# A nanobody on the strands and loops of a tRNA-binding domain

The surface covered by this nanobody was a stretch of β-strands and neighbouring loops, where hydrophobic side chains lay among charged ones. It belonged to a tRNA-binding domain-containing protein from Actinomycetota. All structures and binding outcomes described here were predicted by computation, and none came from an experiment.

Target sequence: MGVQESPGRLPDVAPADFARLDLRVGRIVEVRDFPTARRPAWRLTIDFGPTIGALTTSAQVTNYPRAELLGRLAIAAINLGVRQIGPVRSECLVLGAVDPDGVVTLLEVPEGTAIGLRIA

Starting nanobody: QVQLQESGGGLVQPGGSLRLSCTASESISSFYAMGWYRQISGKERELVARIYSGGSLTDYSDSVKGRFTITRDNTKNTVYLQMNSLKRGDTAVYYCNAARFRDGETEDIWGQGTQVTVSS

In silico complex, binder last:
């Protein structure tokens, strides 16, 4: 029985390196079209609670209809800096699992999880 | 019921400046975004500037970039639009907008509008 050909384990990092990522629970409060995107994408506004506020991003999650995204809890990295993506700036990165076809399955937390909580 | 009170419109010569103010009847921290839209006679309402509650980013239409600045003062529940180097093409009714997510849907709240006229 042979070893599968999927990508192998990434090299180790220090636990302190992981702790420097600021991963938060947020709620998607706005889903806008992004017709100029090079790959199909939504523009999302995500509310991370009163301390952080709402941030904007683009995400290649058009496999989710607008109705399934609006109001959904999401997990995002919020301290990767501002990135320019075409005419749009992204302030956070929404996390998901990417299959070999490039389809994203969003990470989830149970409904009722408090907005703004840090992921450790 | 949230009310948005606009002020600061008026008649100004080309090259002049105006500062619009929009004060909300409740804390603006409950809105993920606030902004200014304008309606030039005979055209659809268009975005001028938008500010997000958590972001260091603001959205500006291309036609006003470098001339207009949107700012927010949470302690006064007020959003400002500083309009410099005004042109005849900036003549429009300017509307304040506040957006929040409530009961599973995005809610947009609009002011009554304030006229800005740029004429010699």
């Amino acid at each position: 029985m042979g070893v599968q050909e999927s990508p192998g384990r990434l090299p180790d990092v220090a636990p302190a390196d992981f702790a420097r990522l600021d991963l938060r629970v947020g709620r998607i409060v706005e889903v806008r079209d992004f017709p100029t995107a090079r790959r199909p994408a939504w523009r999302l506004t995500i509310d991370f609670g009163p301390t952080i506020g709402a941030l904007t991003t683009s995400a290649q999650v058009t496999n989710y209809p607008r109705a399934e995204l609006l109001g959904r809890l999401a997990i995002a990295a919020i301290n990767l800096g501002v990135r320019q993506i075409g005419p749009v700036r992204s302030e956070c990165l929404v996390l998901g699992a990417v299959d070999p076809d490039g389809v994203v399955t969003l990470l989830e937390v149970p409904e009722g999880t408090a907005i703004g909580l840090r992921i450790a | 019921q949230v009310q948005l009170q606009e002020s600061g419109g008026g008649l100004v010569q080309p090259g002049g400046s105006l500062r619009l103010s929009c004060t909300a009847s409740e804390s603006i921290s409950s809105f993920y975004a606030m902004g200014w839209y304008r309606q030039i006679s005979g055209k659809e309402r268009e975005l001028v500037a938008r500010i997000y509650s958590g972001g260091s980013l603001t959205d500006y239409s291309d036609s006003v970039k470098g001339r207009f600045t949107i700012t927010r003062d949470n302690t006064k529940n007020t959003v400002y639009l500083q309009m410099n180097s005004l042109k005849r093409g900036d003549t429009a009714v300017y509307y304040c907008n506040a957006a929040r997510f409530r009961d599973g849907e995005t809610e947009d709240i609009w002011g009554q509008g304030t006229q800005v006229t740029v004429s010699s």

Residues are numbered sequentially along each chain, without an antibody numbering scheme. In each round, a script mutated the binder's baseline, the best design up to that point.

## The aromatic contacts and CDR2

Round 1 combined Tyr32Leu in CDR1 with Phe101Leu in CDR3. Tyr32 had rested on the target's Val29, and Phe101 against its Arg27, Val29, Leu70 and Gly71. Predicted affinity fell sharply, and the variant could not be placed reliably on the target. Leucine is hydrophobic but lacks a ring's broad face, so lost packing at either position may have been responsible.

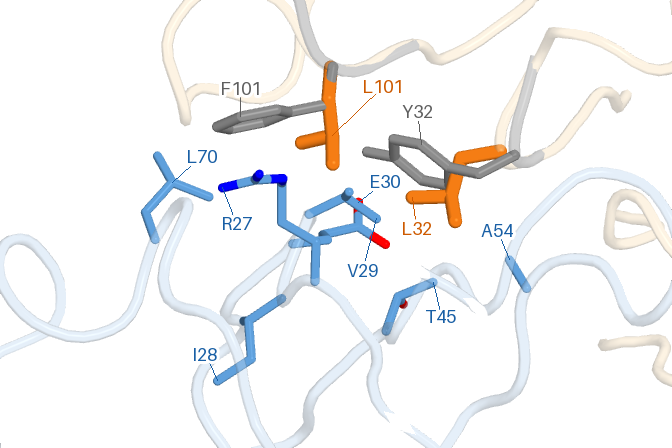
Tyr32Leu and Phe101Leu are laid onto the baseline pose near target Arg27, Val29 and Leu70, with old side chains gray, new ones orange and target residues blue. In every panel, a dashed line is a polar contact in that particular model; the discussion ignores those that don't recur across predictions.

Round 2 made Gly54Asp in CDR2, where the glycine had only grazed the target's Ile52 and Gly53. The mutation was predicted to be severely damaging, leaving no dependable binding arrangement. Glycine takes little room and allows unusual backbone angles, and this loop may have needed either property.

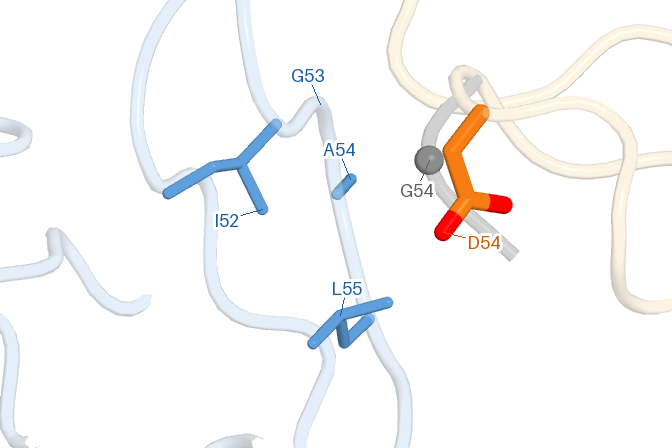
Gly54Asp is overlaid on the baseline pose beside target Ile52 and Gly53.

Round 3 brought Arg50Tyr, Tyr52Val and Gly55Ile into CDR2. Arg50 had formed a salt bridge with the target's Glu30, Tyr52 had leaned on its Thr45, and Gly55 had no lasting partner. This variant was expected to be a far weaker binder, and its position was uncertain. Losing a charge pair and a ring was a plausible cause, though the mutations could not be judged separately.

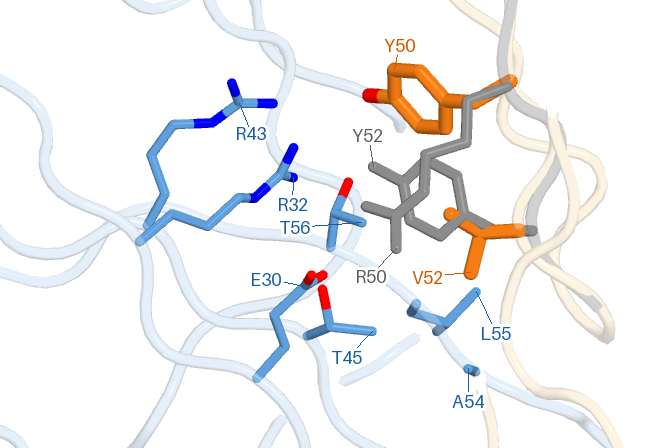
Arg50Tyr and Tyr52Val are superposed on the baseline pose near target Glu30 and Thr45.

## The rim and centre of the interface

Round 4 introduced Ser29Asn in CDR1, Thr58Ile in CDR2 and Asp103Gly in CDR3. None of the old residues had touched the target consistently. The combination outperformed the start in silico and became the baseline. Asn29 now lay against the target's Pro50, while Ile58 and Gly103 stayed unengaged. Elsewhere, the binder's Ser53 gained a hydrogen bond to the backbone of target Gly49, and the binder's Asp59 came near the similarly charged target Glu30. Asparagine's longer reach may have helped, but it was not tested alone.

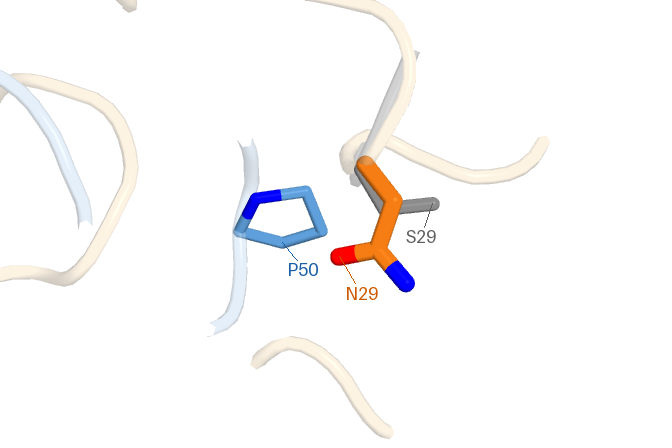
Ser29Asn is shown beside target Pro50, with the old binder laid onto the new pose.

Round 5 joined Tyr52Met, Leu57Phe and Phe101Lys. In this baseline, Tyr52 hydrogen-bonded to the target's Glu30 and lay against that residue, Thr45 and Ala54. Leu57 touched target Ala54 and Thr56, and Phe101 occupied its Val29 and Leu70 patch. Predicted affinity dropped steeply, and the nanobody sat differently. Met52 moved to target Val29 and Leu70, Phe57 met target Val29, Thr45, Asp47 and Ala54, and Lys101 hydrogen-bonded to the target backbone at Ala67, Glu68 and Leu70. These contacts apparently could not replace the earlier fit.

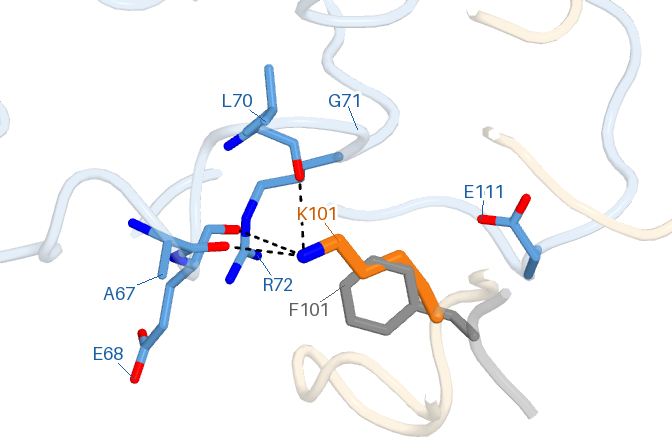
Phe101Lys appears near target Ala67, Glu68 and Leu70, with the old binder laid onto the new pose.

Round 6 paired Ser53Leu with Phe101Val. Ser53 had hydrogen-bonded to the backbone of target Gly49 and, through its own backbone, to target Ala54; Phe101 had covered the same patch as before. The pair underperformed badly in silico, with no trustworthy placement. Leucine has no hydroxyl and valine covers much less surface than a ring, so either could have loosened the interface.

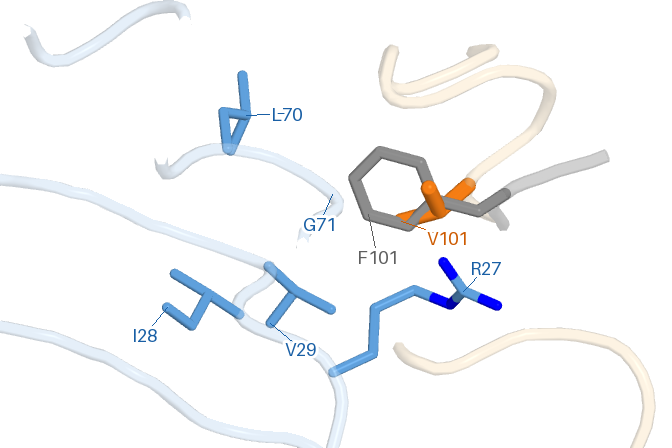
Phe101Val is overlaid on the baseline pose near target Arg27, Val29 and Leu70.

Round 7 tried Arg50Ser, Ser53Thr and Phe101Arg. The old residues had supplied, respectively, the salt bridge to target Glu30, hydrogen bonds to target Gly49 and Ala54, and packing around target Val29. A much weaker binder was expected, and no convincing complex emerged. Arginine at 101 might have been repelled by the target's Arg27, but the lost salt bridge or threonine's extra methyl could also have mattered.

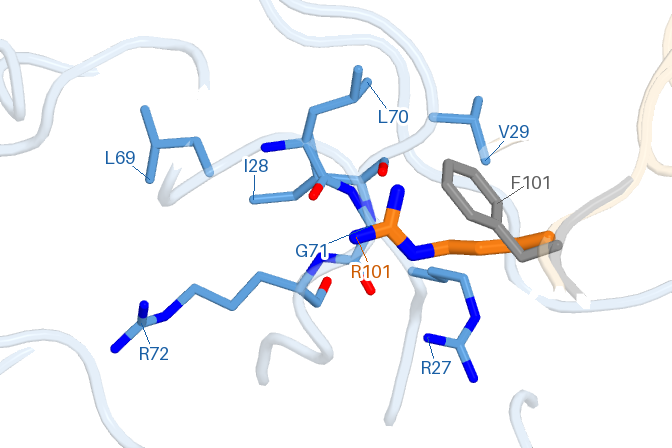
Phe101Arg is superposed on the baseline pose near target Arg27, Val29 and Leu70.

Round 8 tested Arg50Tyr alone, replacing the partner of the target's Glu30. Predicted affinity fell drastically, and the binder's placement became unreliable. Tyrosine can donate a hydrogen bond but has no positive charge, which suggested that the salt bridge was an anchor. This mutation might by itself have accounted for round 3.

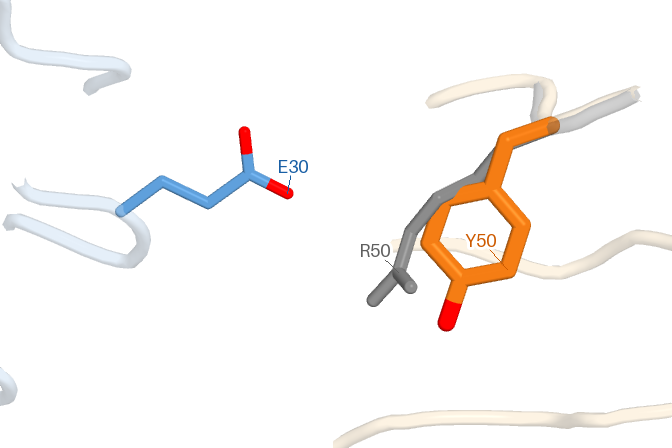
Arg50Tyr is laid onto the baseline pose opposite target Glu30.

## The CDR2 turn and its surroundings

Round 9 combined Tyr52Phe and Ser56Arg. Tyr52 had hydrogen-bonded to target Glu30 while contacting Thr45 and Ala54, and Ser56 had no regular partner. The pair was predicted to be advantageous and was carried forward. Phe52 kept the packing against target Thr45 and Ala54, so the hydroxyl seemed dispensable. Arg56 formed a salt bridge with target Glu91 and a hydrogen bond to the Ala54 backbone. These plausibly outweighed its closeness to the target's positive Arg89, although Phe52 may also have contributed.

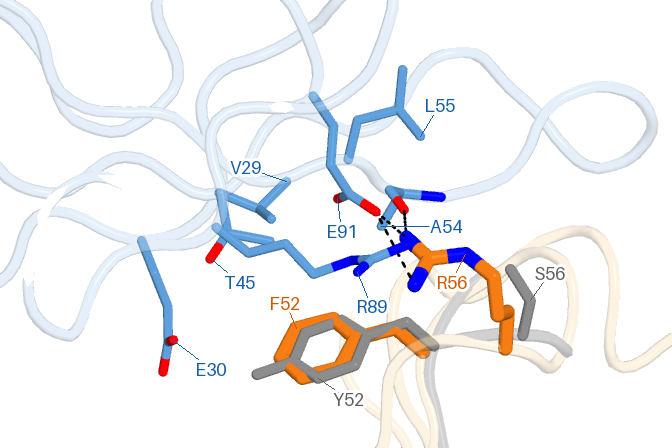
Tyr52Phe and Ser56Arg are shown with target Thr45, Ala54, Arg89 and Glu91.

Round 10 made Phe52Leu, Ser53Ile and Gly54Asp. Phe52 had rested on target Thr45 and Ala54, and Gly54 had brushed target Pro50 and Gly53. Ser53 by now hydrogen-bonded to the target's Asp47 as well as the Gly49 and Ala54 backbone. The set was predicted to be highly damaging, and the binding orientation changed. Leu52 shifted to target Val29, Ile53 lost hold of the target, and Asp54 sat near target Asp47. Both lost hydrogen bonds and charge repulsion were reasonable explanations.

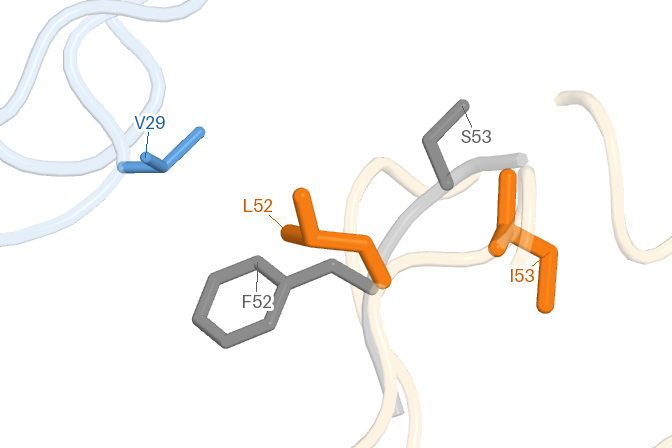
Phe52Leu and Ser53Ile are shown with target Val29, the old binder laid onto the new pose.

Round 11 reversed a charge with Arg56Asp. The arginine had bonded to the target's Glu91 and Ala54 backbone, close to its Arg89. Predicted affinity fell, though less than in round 10. Asp56 found no stable partner, not even target Arg89, perhaps because it was too short or was repelled by Glu91. This supported a useful role for arginine here.

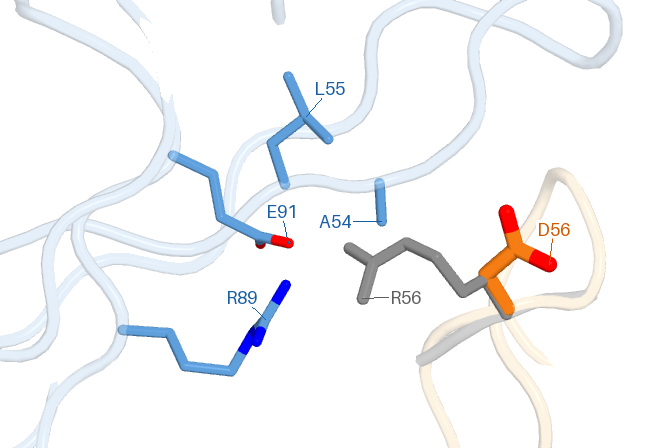
Arg56Asp is shown near target Ala54, Arg89 and Glu91.

Round 12 applied Asn29Arg, Gly54Tyr and Arg56Gly. Asn29 had touched target Pro50, Gly54 had skimmed the same target loop, and Arg56 had paired with target Glu91. In silico, the variant underperformed the baseline by a wide margin and lacked a well-defined position. A ring in place of glycine may have crowded the turn, on top of the lost salt bridge; Arg29's share was unknown.

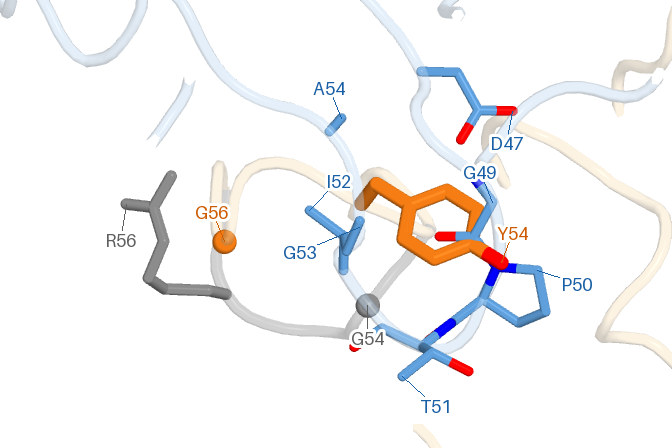
Gly54Tyr and Arg56Gly are overlaid on the baseline pose near target Asp47, Pro50 and Ala54.

Round 13 coupled Ser53Phe with Phe101Ile. The serine had bonded to target Asp47, Gly49 and Ala54, and the phenylalanine had covered target Val29 and Leu70. The result was expected to be a far weaker binder, with no credible docking. A bulky ring probably suited the polar site poorly, and branched isoleucine may have fitted the patch less well.

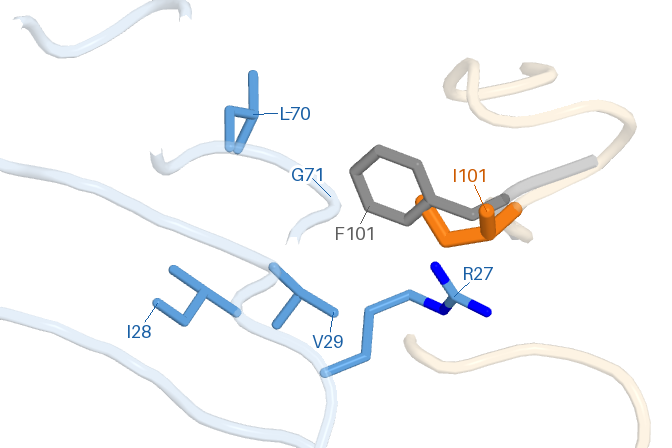
Phe101Ile is superposed on the baseline pose near target Arg27, Val29 and Leu70.

Round 14 made only Ser53Tyr, at the same contacts with target Asp47, Gly49 and Ala54. It was predicted to be very damaging, and the complex could not be modelled with confidence. Tyrosine retains a hydroxyl but holds it much farther from the backbone. The site therefore seemed to need serine's compactness along with its polarity.

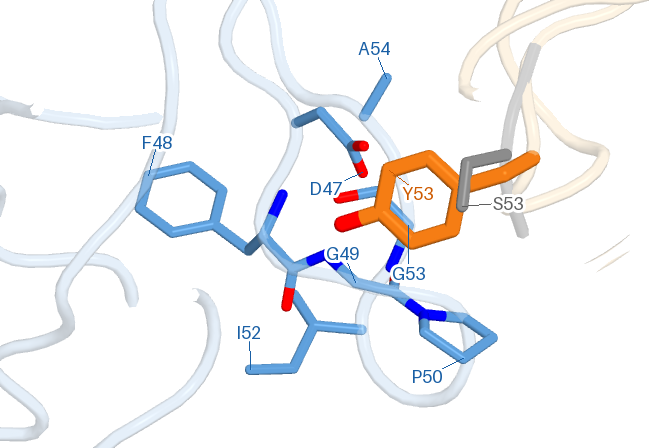
Ser53Tyr is laid onto the baseline pose among target Asp47, Gly49 and Ala54.

Round 15 grouped Ser53Gln, Asp59Asn and Phe101Leu. Ser53 and Phe101 had held the contacts just described, while Asp59 had formed a salt bridge with target Arg32 near target Glu30. Predicted affinity plunged, and placement was again uncertain. Glutamine may have been too long despite being polar, but the lost ring and charge prevented a firm attribution.

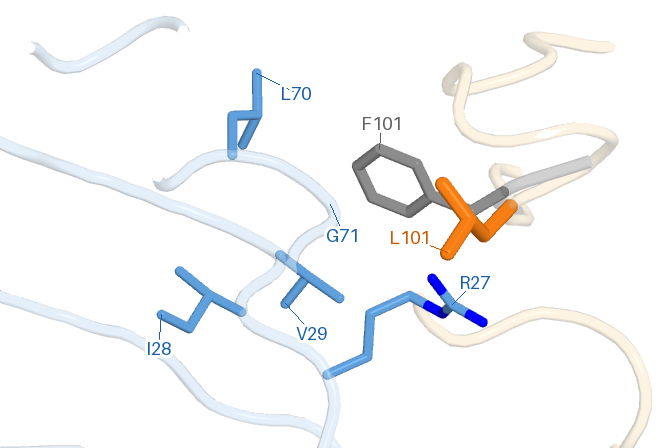
Phe101Leu is overlaid on the baseline pose near target Arg27, Val29 and Leu70.

## CDR3 and the periphery

Round 16 made Thr106Gln in CDR3, where threonine had no persistent contact. The variant was expected to be a stronger binder and became the baseline. Gln106 only grazed target Leu70, but the backbone of the binder's Gly104 gained a hydrogen bond to target Glu111. Meanwhile, the binder's Arg56 lost its bond to the target backbone at Ala54. The benefit may have been indirect, through the way CDR3 settled.

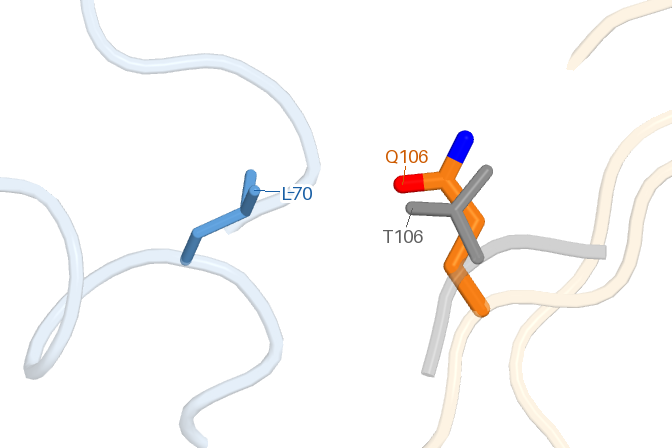
Thr106Gln is shown beside target Leu70.

Round 17 restored a starting residue with Gly103Asp, where the glycine now lightly touched target Glu111. The mutation was predicted to be tolerated, with no clear gain, and was not kept. Asp103 also just brushed Glu111, and the binder's Arg56 regained its bond to target Ala54. The contact at 103 was probably too marginal for charge to matter much.

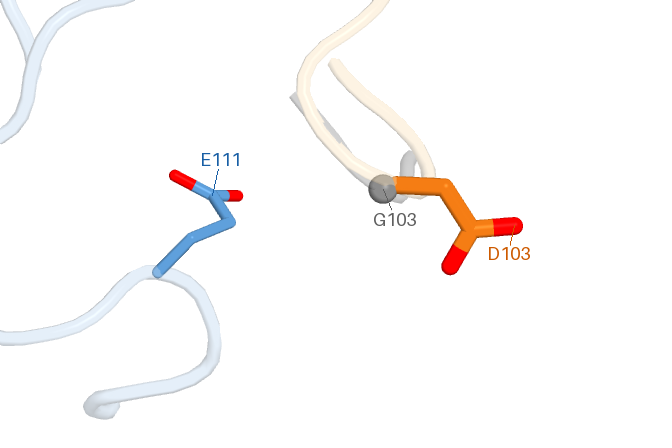
Gly103Asp is shown next to target Glu111.

Round 18 reverted another position with Ile58Thr; the isoleucine had stayed clear of the target. Predicted affinity was essentially unchanged, and the baseline stood. Thr58 was equally unengaged. Together with round 17, this pointed to Asn29 as the likeliest contributor in round 4, although both reversions were made in a later background.

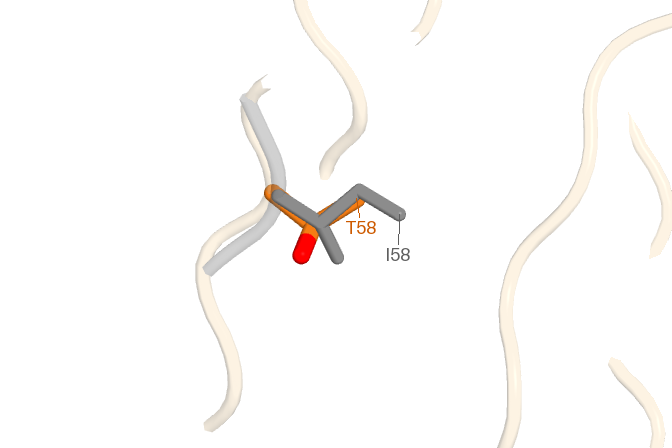
Ile58Thr is shown with no target residue close enough to be drawn.

## The whole interface

The best design came from round 16 and carried Ser29Asn, Tyr52Phe, Ser56Arg, Thr58Ile, Asp103Gly and Thr106Gln. It was expected to be a far stronger binder than the start, and its interface was modelled with confidence.

Final nanobody: QVQLQESGGGLVQPGGSLRLSCTASESINSFYAMGWYRQISGKERELVARIFSGGRLIDYSDSVKGRFTITRDNTKNTVYLQMNSLKRGDTAVYYCNAARFRGGEQEDIWGQGTQVTVSS

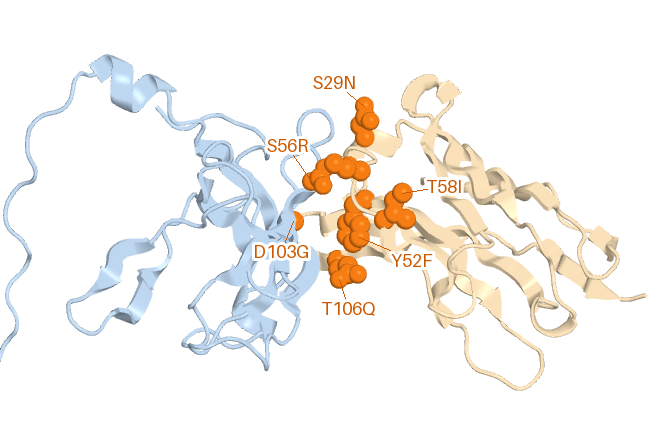
The final complex is shown with the target pale blue, the binder pale orange and side chains differing from the start as orange spheres.

The predictions favored a binder with Arg50 opposite the target's Glu30, small polar Ser53 beside its Asp47 and Gly49, and glycine at 54. Single mutations supported each of these. They also favored aromatic rings: Phe101 over target Val29 and Leu70, Tyr32 against target Val29 and Asp47, and Phe or Tyr at 52 against target Thr45 and Ala54. That evidence was less direct, because those rings were only removed alongside other mutations.

Predicted gains came mainly around this core, with Arg56 reaching target Glu91, Gln106 near target Leu70 and, less certainly, Asn29 against target Pro50. Binder positions 58 and 103 accepted both residues tried at each. The predictions argued against bulk at 53, acidic side chains at 54 or 56, losing the positive charge at 50, and trading the central rings for non-aromatic side chains.